# Mutating a minibinder against TerB

The target is the tellurite resistance protein TerB from Bacteroidales, or possibly one domain of it: MIKQDFLLVQIEELAKKLAKLLKKKETPGSNTDTLADDCYKDIHLSLQEVQNATAEELTEKVPDWELLELLVKLMLADDRINTDRQQIEKAQQLLYFVQERDRTYSFDRIALAESIRSLLTE

The starting design is a 64-residue minibinder: ENLFMMNFRNFLRAAEEGEVTAQDVRRFRKIFEKEEREGPARLEVSPEARRRYDLIVERYERNQ

Co-folded model of the target and the binder:
């Protein structure tokens, strides 16, 4: 009965924290590691779990596509992840999963796909 | 099928069903043109998909 309400709160809270992280990144030299760690905690993950899991394992741990899309955004914003090619490729695999589940068009997902492509060509 | 093409297909369907705004069409056209110009590989858009896209753009530009 209340499962959907819990999920919606979880999505909203994670999106708010991610927005704070992204805003803090606008300040040169800022450190966002603590904010990113707090974001992972909201979806019951740690940085280590995100780094060590396969894309398939992450989709099993975070099966909701809205939360999974936020996880992709978080991974791409986290400098501890977005500088490692294997992790960027994992984020791309997750984004394909999101795209298969949400069959609407999304300008956000197009922007994420472009960011991934740019990172993979550096 | 790459992520852009998956979104392109979904956009065409939504636009044909009247579920998009003129602003959405203008924004998507800019993105499509950028992808054609700067993308890592030539987009593989079928002649049928291209016709559908051109009709949608014409429809929304005529009504502006």
């Amino acid at each position: 009965m209340i499962k959907q309400d819990f999920l919606l709160v979880q999505i909203e809270e994670l999106a708010k924290k991610l927005a704070k992280l992204l805003k803090k990144k606008e300040t040169p030299g800022s450190n966002t590691d603590t904010l990113a760690d707090d974001c992972y905690k909201d979806i019951h993950l740690s940085l280590q779990e995100v780094q060590n899991a396969t894309a398939e394992e992450l989709t099993e741990k975070v099966p909701d596509w809205e939360l999974l899309e936020l996880l992709v955004k978080l991974m791409l914003a986290d400098d501890r992840i977005n500088t490692d090619r294997q992790q960027i490729e994992k984020a791309q695999q997750l984004l394909y999963f999101v795209q298969e589940r949400d069959r609407t068009y999304s300008f956000d997902r197009i922007a994420l796909a472009e960011s991934i492509r740019s990172l993979l060509t550096e | 099928e790459n992520l852009f093409m998956m979104n392109f297909r979904n956009f065409l369907r939504a636009a044909e069903e009247g579920e998009v705004t003129a602003q959405d069409v203008r924004r998507f056209r800019k993105i499509f043109e950028k992808e054609e110009r700067e993308g890592p590989a030539r987009l593989e858009v079928s002649p049928e998909a291209r016709r559908r896209y051109d009709l949608i753009v014409e429809r929304y530009e005529r009504n502006q």

The site consists of two helical stretches of TerB and the loop between them. The binder's first helix lies against target Leu95, Tyr96 and Gln99 and reaches the loop around Tyr105. Its second helix meets target Phe107 and Ile110, and forms salt bridges with Glu114 and Arg117.

All structures here are modelled, so every effect on binding is a prediction rather than a measurement. Each step mutates the working design, the best so far, and is compared with it.

## Step 1: R27I

Q: What happens when isoleucine replaces Arg27 in the binder's second helix?

A: With R27I, computed binding goes down. Arg27 rests against target Phe107, whereas the variant cannot be placed reliably on TerB. A long, positive side chain can lie favorably across an aromatic ring, an interaction that isoleucine may forfeit.

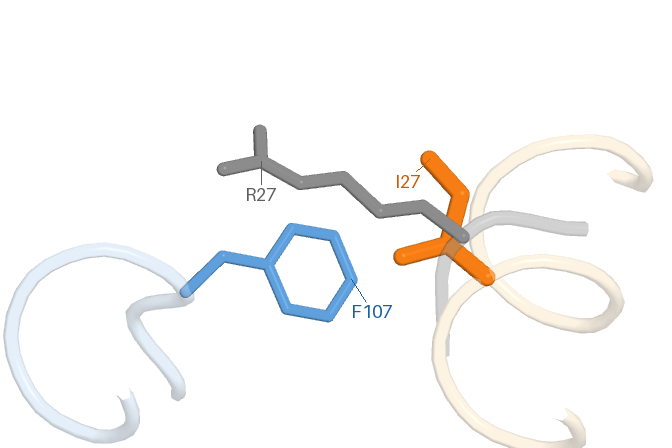
R27I beside target Phe107, with the old side chain in gray, the new one in orange and target residues in blue. Dashes in these pictures mark polar contacts in a single prediction; the text counts only contacts that most of the models share.

## Step 2: E1Q

Q: How does neutralizing the binder's first side chain affect the design?

A: E1Q makes a poorer predicted binder. Glu1 only grazes target Tyr96, yet with glutamine the binder's placement becomes uncertain. So faint a contact does not explain the loss.

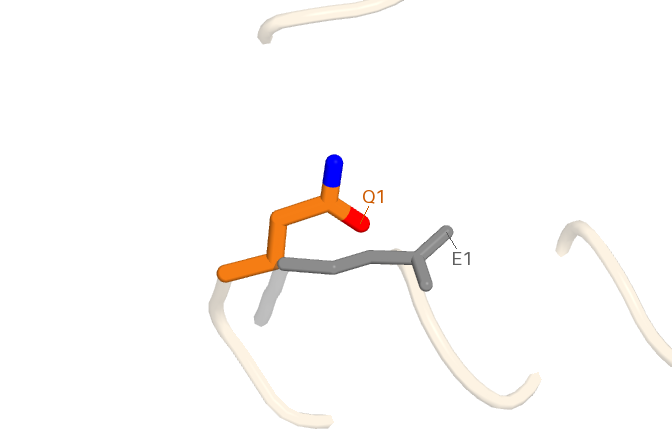
E1Q, with no target residue close enough to draw.

## Step 3: R27E

Q: What does reversing the charge at binder position 27 do?

A: Computed binding goes down with R27E, and no trustworthy complex emerges. Glutamate is shorter than arginine, and its negative charge is probably a poor match for the electron-rich ring face of target Phe107.

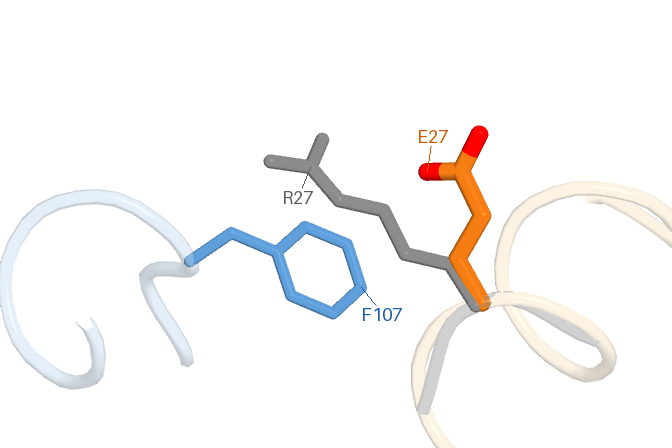
R27E laid onto the earlier design's pose, next to target Phe107.

## Step 4: L3R

Q: How does arginine fare in place of Leu3 in the binder's first helix?

A: The L3R variant is a poorer predicted binder, without a dependable bound position. Leu3 nestles among target Leu95, Tyr96, Gln99 and Ala113. Putting a long, charged side chain into that largely nonpolar patch is likely to be costly.

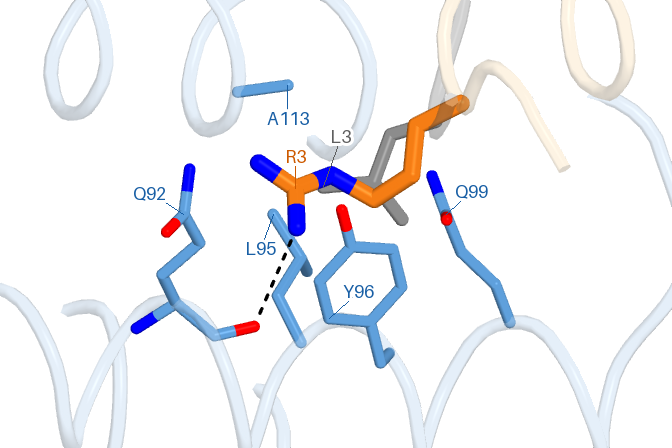
L3R among target Gln92, Leu95, Tyr96, Gln99 and Ala113.

## Step 5: V45I

Q: What comes of adding a carbon to Val45, in a binder loop?

A: V45I sends computed binding down and leaves the complex ill defined. Val45 has no lasting contact with TerB, so the interface offers no explanation.

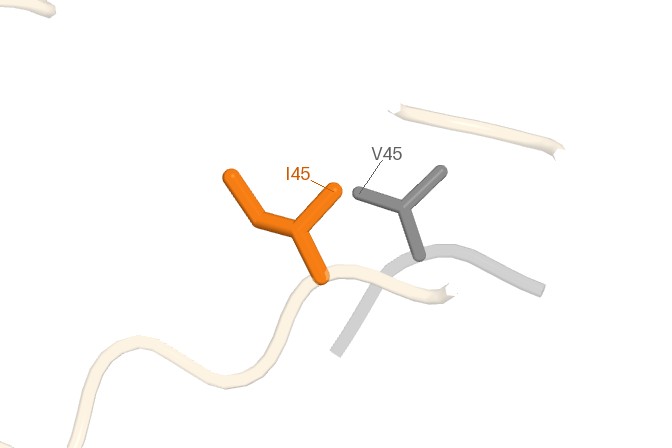
V45I, with no target residue near enough to show.

## Step 6: N10Q

Q: What does a longer amide do at position 10 in the binder's first helix?

A: N10Q leaves computed binding about the same. Asn10 lies along target Arg103, Thr104 and Tyr105, hydrogen bonding to the backbone of Arg103 and Thr104. Glutamine keeps the Arg103 bond but trades the other contacts for a bond to target Gln99.

Elsewhere, binder Ile31 gains contact with target Ile110, Ala111 and Glu114. Binder Asn7 loses its bond to the target's Ser106 backbone, and binder Asp24 lets go of target Tyr105 and Phe107. Gains and losses seem to cancel, and Asn10 stays.

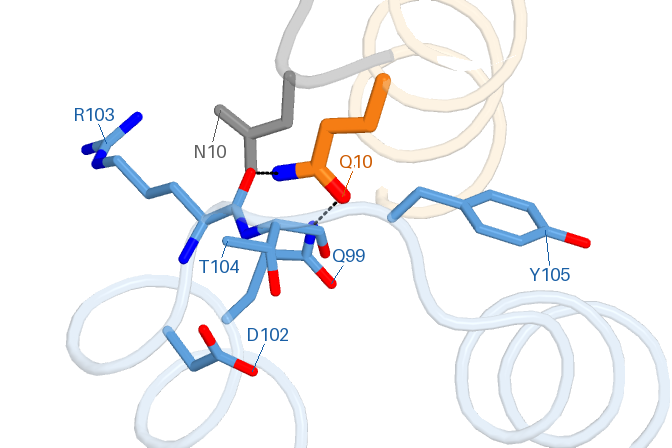
N10Q with target Gln99, Asp102, Arg103, Thr104 and Tyr105.

## Step 7: R27K

Q: How does lysine compare with arginine at binder position 27?

A: Computed binding holds roughly steady with R27K, so Arg27 remains. Lysine leans on target Phe107 as arginine does. Set beside isoleucine and glutamate, this suggests that length and positive charge are the useful features.

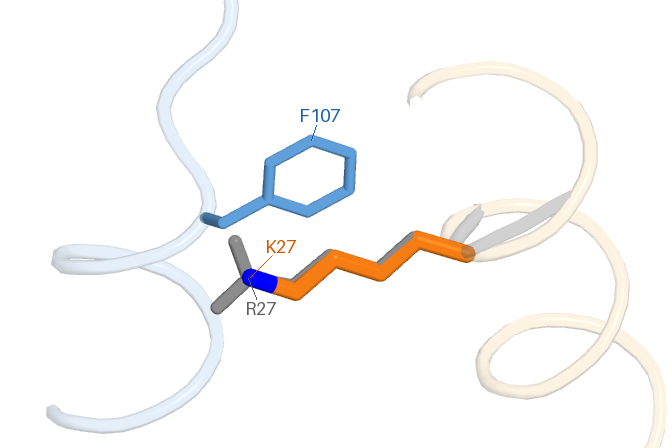
R27K alongside target Phe107.

## Step 8: R27L

Q: What about leucine at the same position?

A: R27L gives a poorer predicted binder whose placement is unresolved. Leucine commonly sits well against aromatic rings, so hydrophobicity alone appears insufficient for this contact with target Phe107.

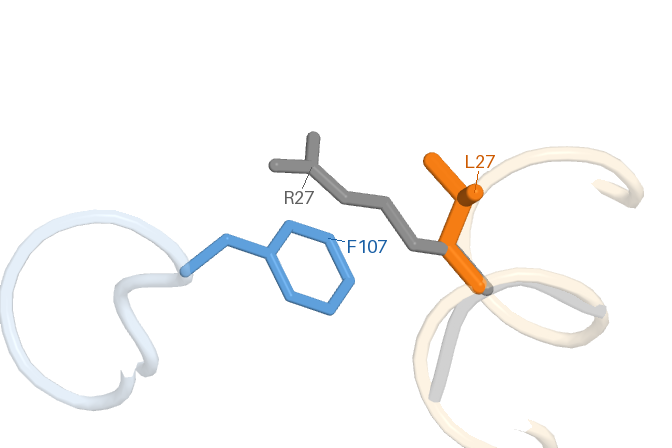
R27L superimposed on the earlier design's pose, near target Phe107.

## Step 9: F28H

Q: What follows when histidine replaces Phe28 in the binder's second helix?

A: Computed binding goes down with F28H. Phe28 presses against target Phe107 and Ile110, while the variant has no convincing docked arrangement. Histidine's polar ring probably suits these greasy neighbors less well.

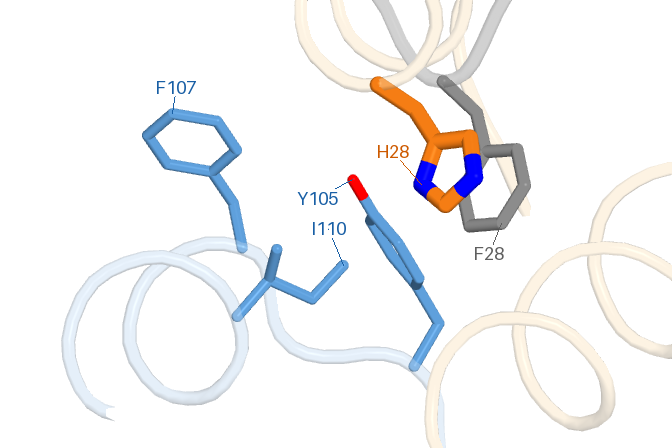
F28H with target Tyr105, Phe107 and Ile110.

## Step 10: M6R

Q: How does the design respond to arginine at Met6, in its first helix?

A: M6R yields a poorer predicted binder, and its position on TerB becomes doubtful. Methionine lies against target Tyr96 and Gln99, where its flexible, uncharged chain may fit more easily than arginine's bulky, charged tip.

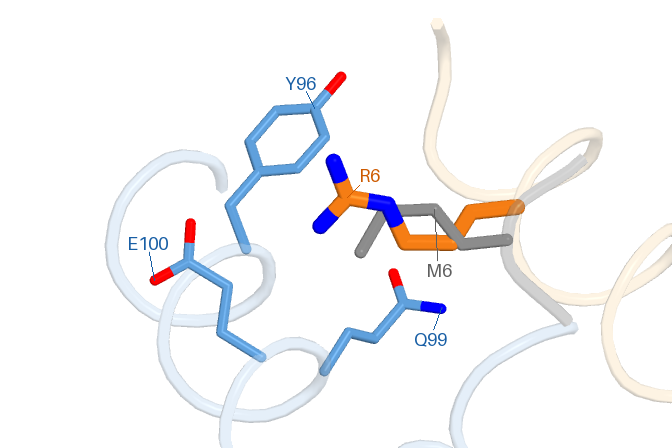
M6R near target Tyr96, Gln99 and Glu100.

## Step 11: N7Q

Q: What does a longer amide do at position 7 in the binder's first helix?

A: With N7Q, computed binding goes up. Asn7 hydrogen bonds to target Gln99 and the Ser106 backbone, and touches Ile110. Glutamine preserves all of this while also settling against target Gln99 and Tyr105. A backbone hydrogen bond appears between binder Glu1 and target Tyr96 as well.

The extra carbon seems to fill space without sacrificing the amide's partners. N7Q joins the working design.

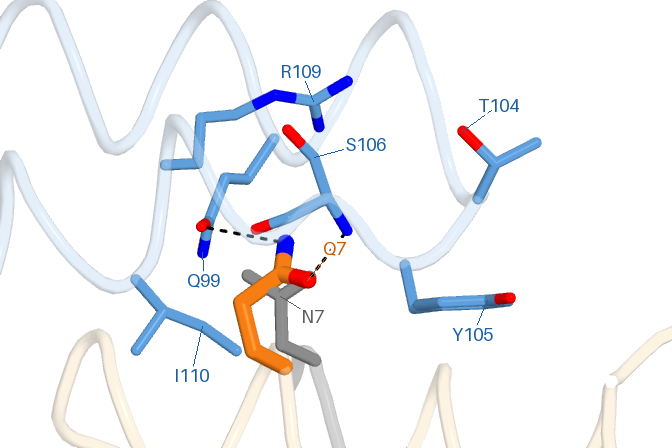
N7Q surrounded by target Gln99, Thr104, Tyr105, Ser106, Arg109 and Ile110.

## Step 12: R9Q

Q: What is the effect of swapping Arg9, in the binder's first helix, for glutamine?

A: R9Q brings computed binding down, with no reliable model of the bound state. Arg9 makes no consistent contact with TerB, so direct interactions do not account for the result.

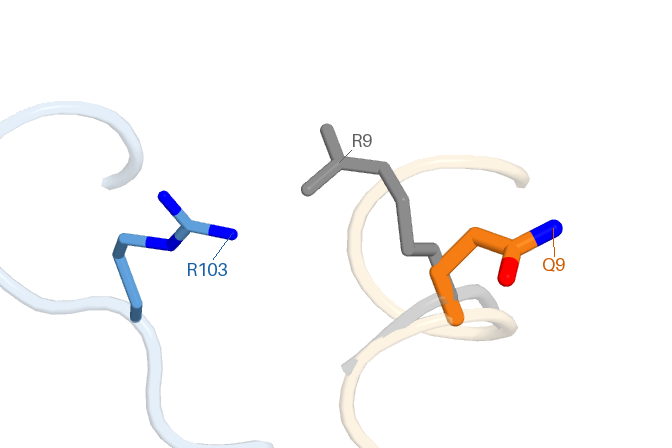
R9Q with target Arg103.

## Step 13: R27I

Q: How does isoleucine at position 27 fare now that the binder carries Gln7?

A: R27I again makes a poorer predicted binder that cannot be docked with certainty. Arginine's contact with target Phe107 apparently still matters after the change in the first helix.

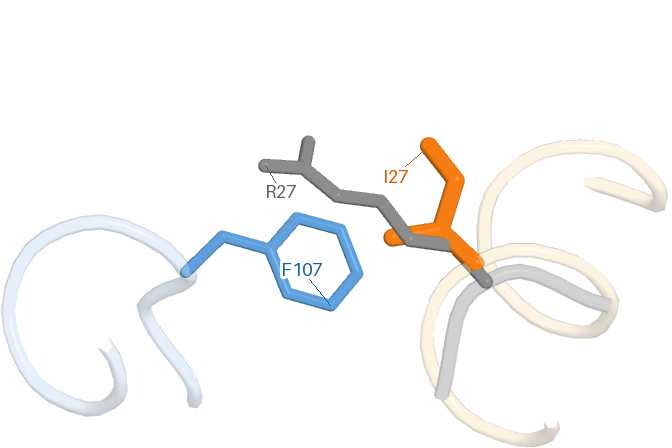
R27I next to target Phe107.

## Step 14: N2S

Q: What happens when serine replaces Asn2, just before the binder's first helix?

A: Computed binding goes up sharply with N2S. Both residues merely brush target Tyr96, but the neighboring binder residue, Leu3, gains a backbone hydrogen bond to target Gln99.

Serine often caps the start of a helix and might help seat this one, although the contacts alone hardly explain so large a gain. The working design now carries N2S and N7Q.

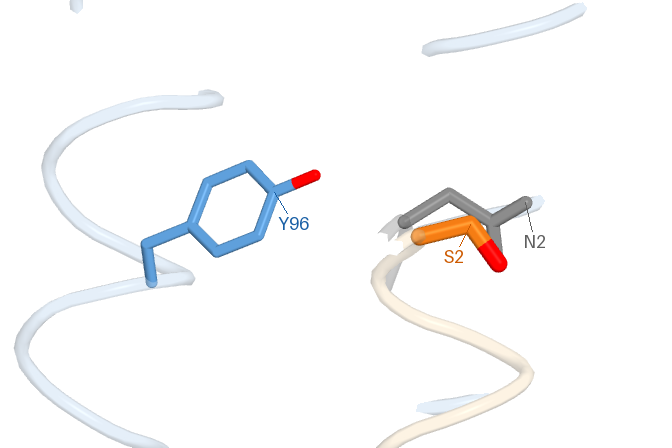
N2S beside target Tyr96.

## Step 15: L12I

Q: What does moving the side-chain branch do at Leu12, in the binder's first helix?

A: L12I makes little difference to computed binding and is not kept. Neither residue engages TerB steadily, which fits a neutral result.

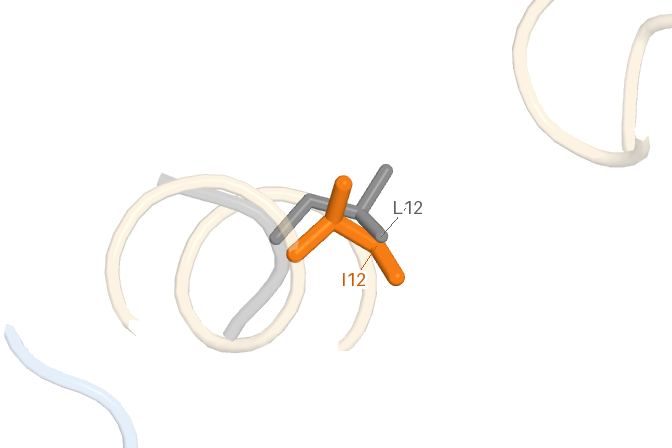
L12I, with no target residue within drawing range.

## Step 16: L3Y

Q: How does tyrosine fare at binder position 3?

A: L3Y produces a far poorer predicted binder, with no credible bound arrangement. Leu3 fits against target Leu95, Tyr96 and Ala113 while its backbone bonds to Gln99. Tyrosine, like arginine earlier, is larger and more polar, suggesting a snug spot that prefers a compact hydrophobic group.

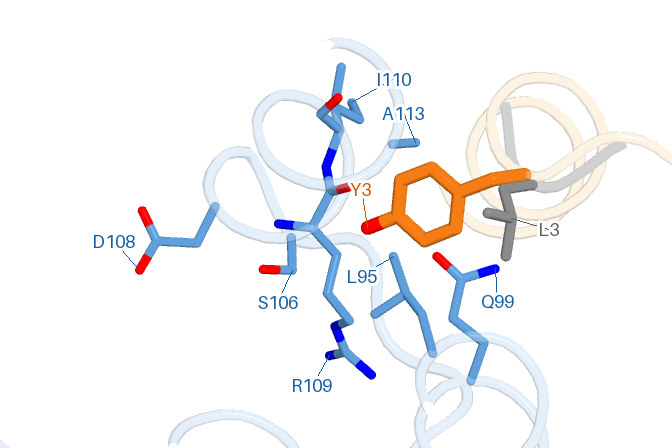
L3Y laid onto the earlier design's pose, with target residues including Leu95, Gln99, Ile110 and Ala113.

## Step 17: F28M

Q: What follows when methionine replaces the binder's Phe28?

A: The F28M variant is a better predicted binder. Methionine keeps the contact with target Phe107 and gives up the one with Ile110, while binder Gln7 gains contact with target Arg109.

A flexible chain may let the binder settle differently while staying nonpolar, unlike histidine. F28M enters the working design.

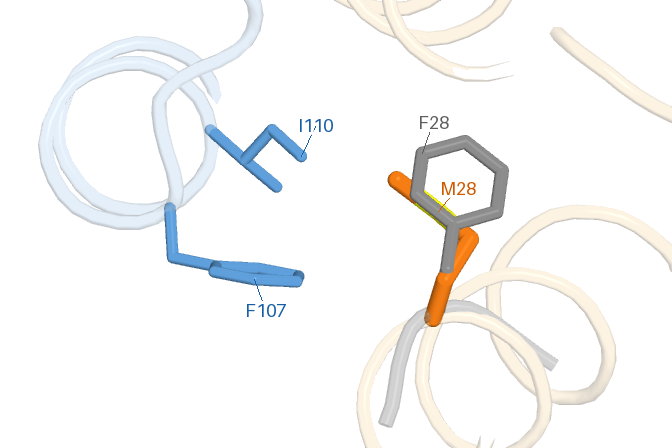
F28M with target Phe107 and Ile110.

## Step 18: E35K

Q: What does reversing the charge of Glu35, in the binder's second helix, do?

A: Computed binding is essentially unchanged by E35K. Glu35 forms a salt bridge with target Arg117 but sits near the like-charged Glu114. Lysine swaps those relationships, pairing with Glu114 and approaching Arg117.

Binder Lys34 also loses its bridge to target Glu114, binder Pro40 leaves target Arg117, and binder Arg42 brings another positive charge near that arginine. The reshuffle seems to offer no net benefit, and Glu35 stays.

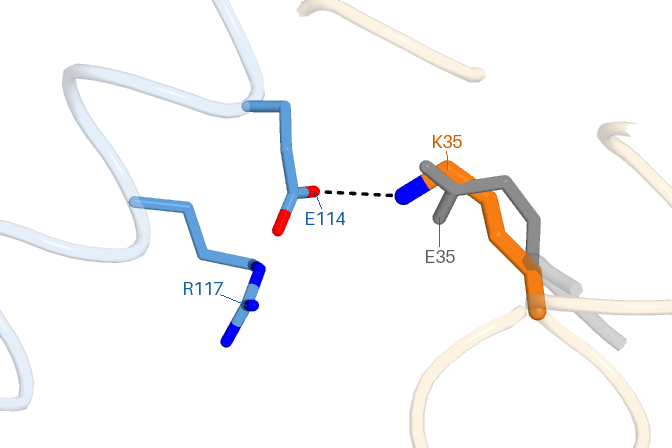
E35K near target Glu114 and Arg117.

## The final design: N2S, N7Q and F28M

The best design overall is a far better predicted binder than the start, with a confidently modelled interface: ESLFMMQFRNFLRAAEEGEVTAQDVRRMRKIFEKEEREGPARLEVSPEARRRYDLIVERYERNQ

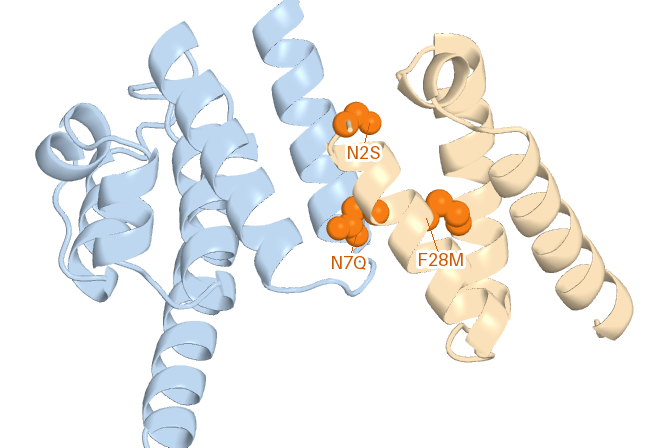
The whole final complex, with the target in pale blue, the binder in pale orange and the N2S, N7Q and F28M side chains as orange spheres.

## What TerB wants from a binder

Along the binder's first helix, the predictions favor leucine at position 3, against target Leu95, Tyr96 and Ala113, and methionine at 6, against target Tyr96 and Gln99. They prefer glutamine at 7, linking target Gln99 to the Ser106 backbone, and strongly prefer serine to asparagine at 2. At position 10, either amide can bond to the backbone of the target loop.

Around target Phe107, they favor a long, positive side chain at binder position 27 and a nonpolar one at 28, with methionine ahead of phenylalanine. Binder Phe11, Ala14, Val20 and Asp24 surround target Tyr105, though no mutation tests them. Either charge serves about equally at binder position 35, where TerB offers both.

The predictions argue against large polar residues at binder position 3, arginine at 6, isoleucine, leucine or glutamate at 27, and histidine at 28. They also favor keeping the binder's Glu1, Arg9 and Val45, where modest mutations lower computed binding despite little or no direct contact with TerB.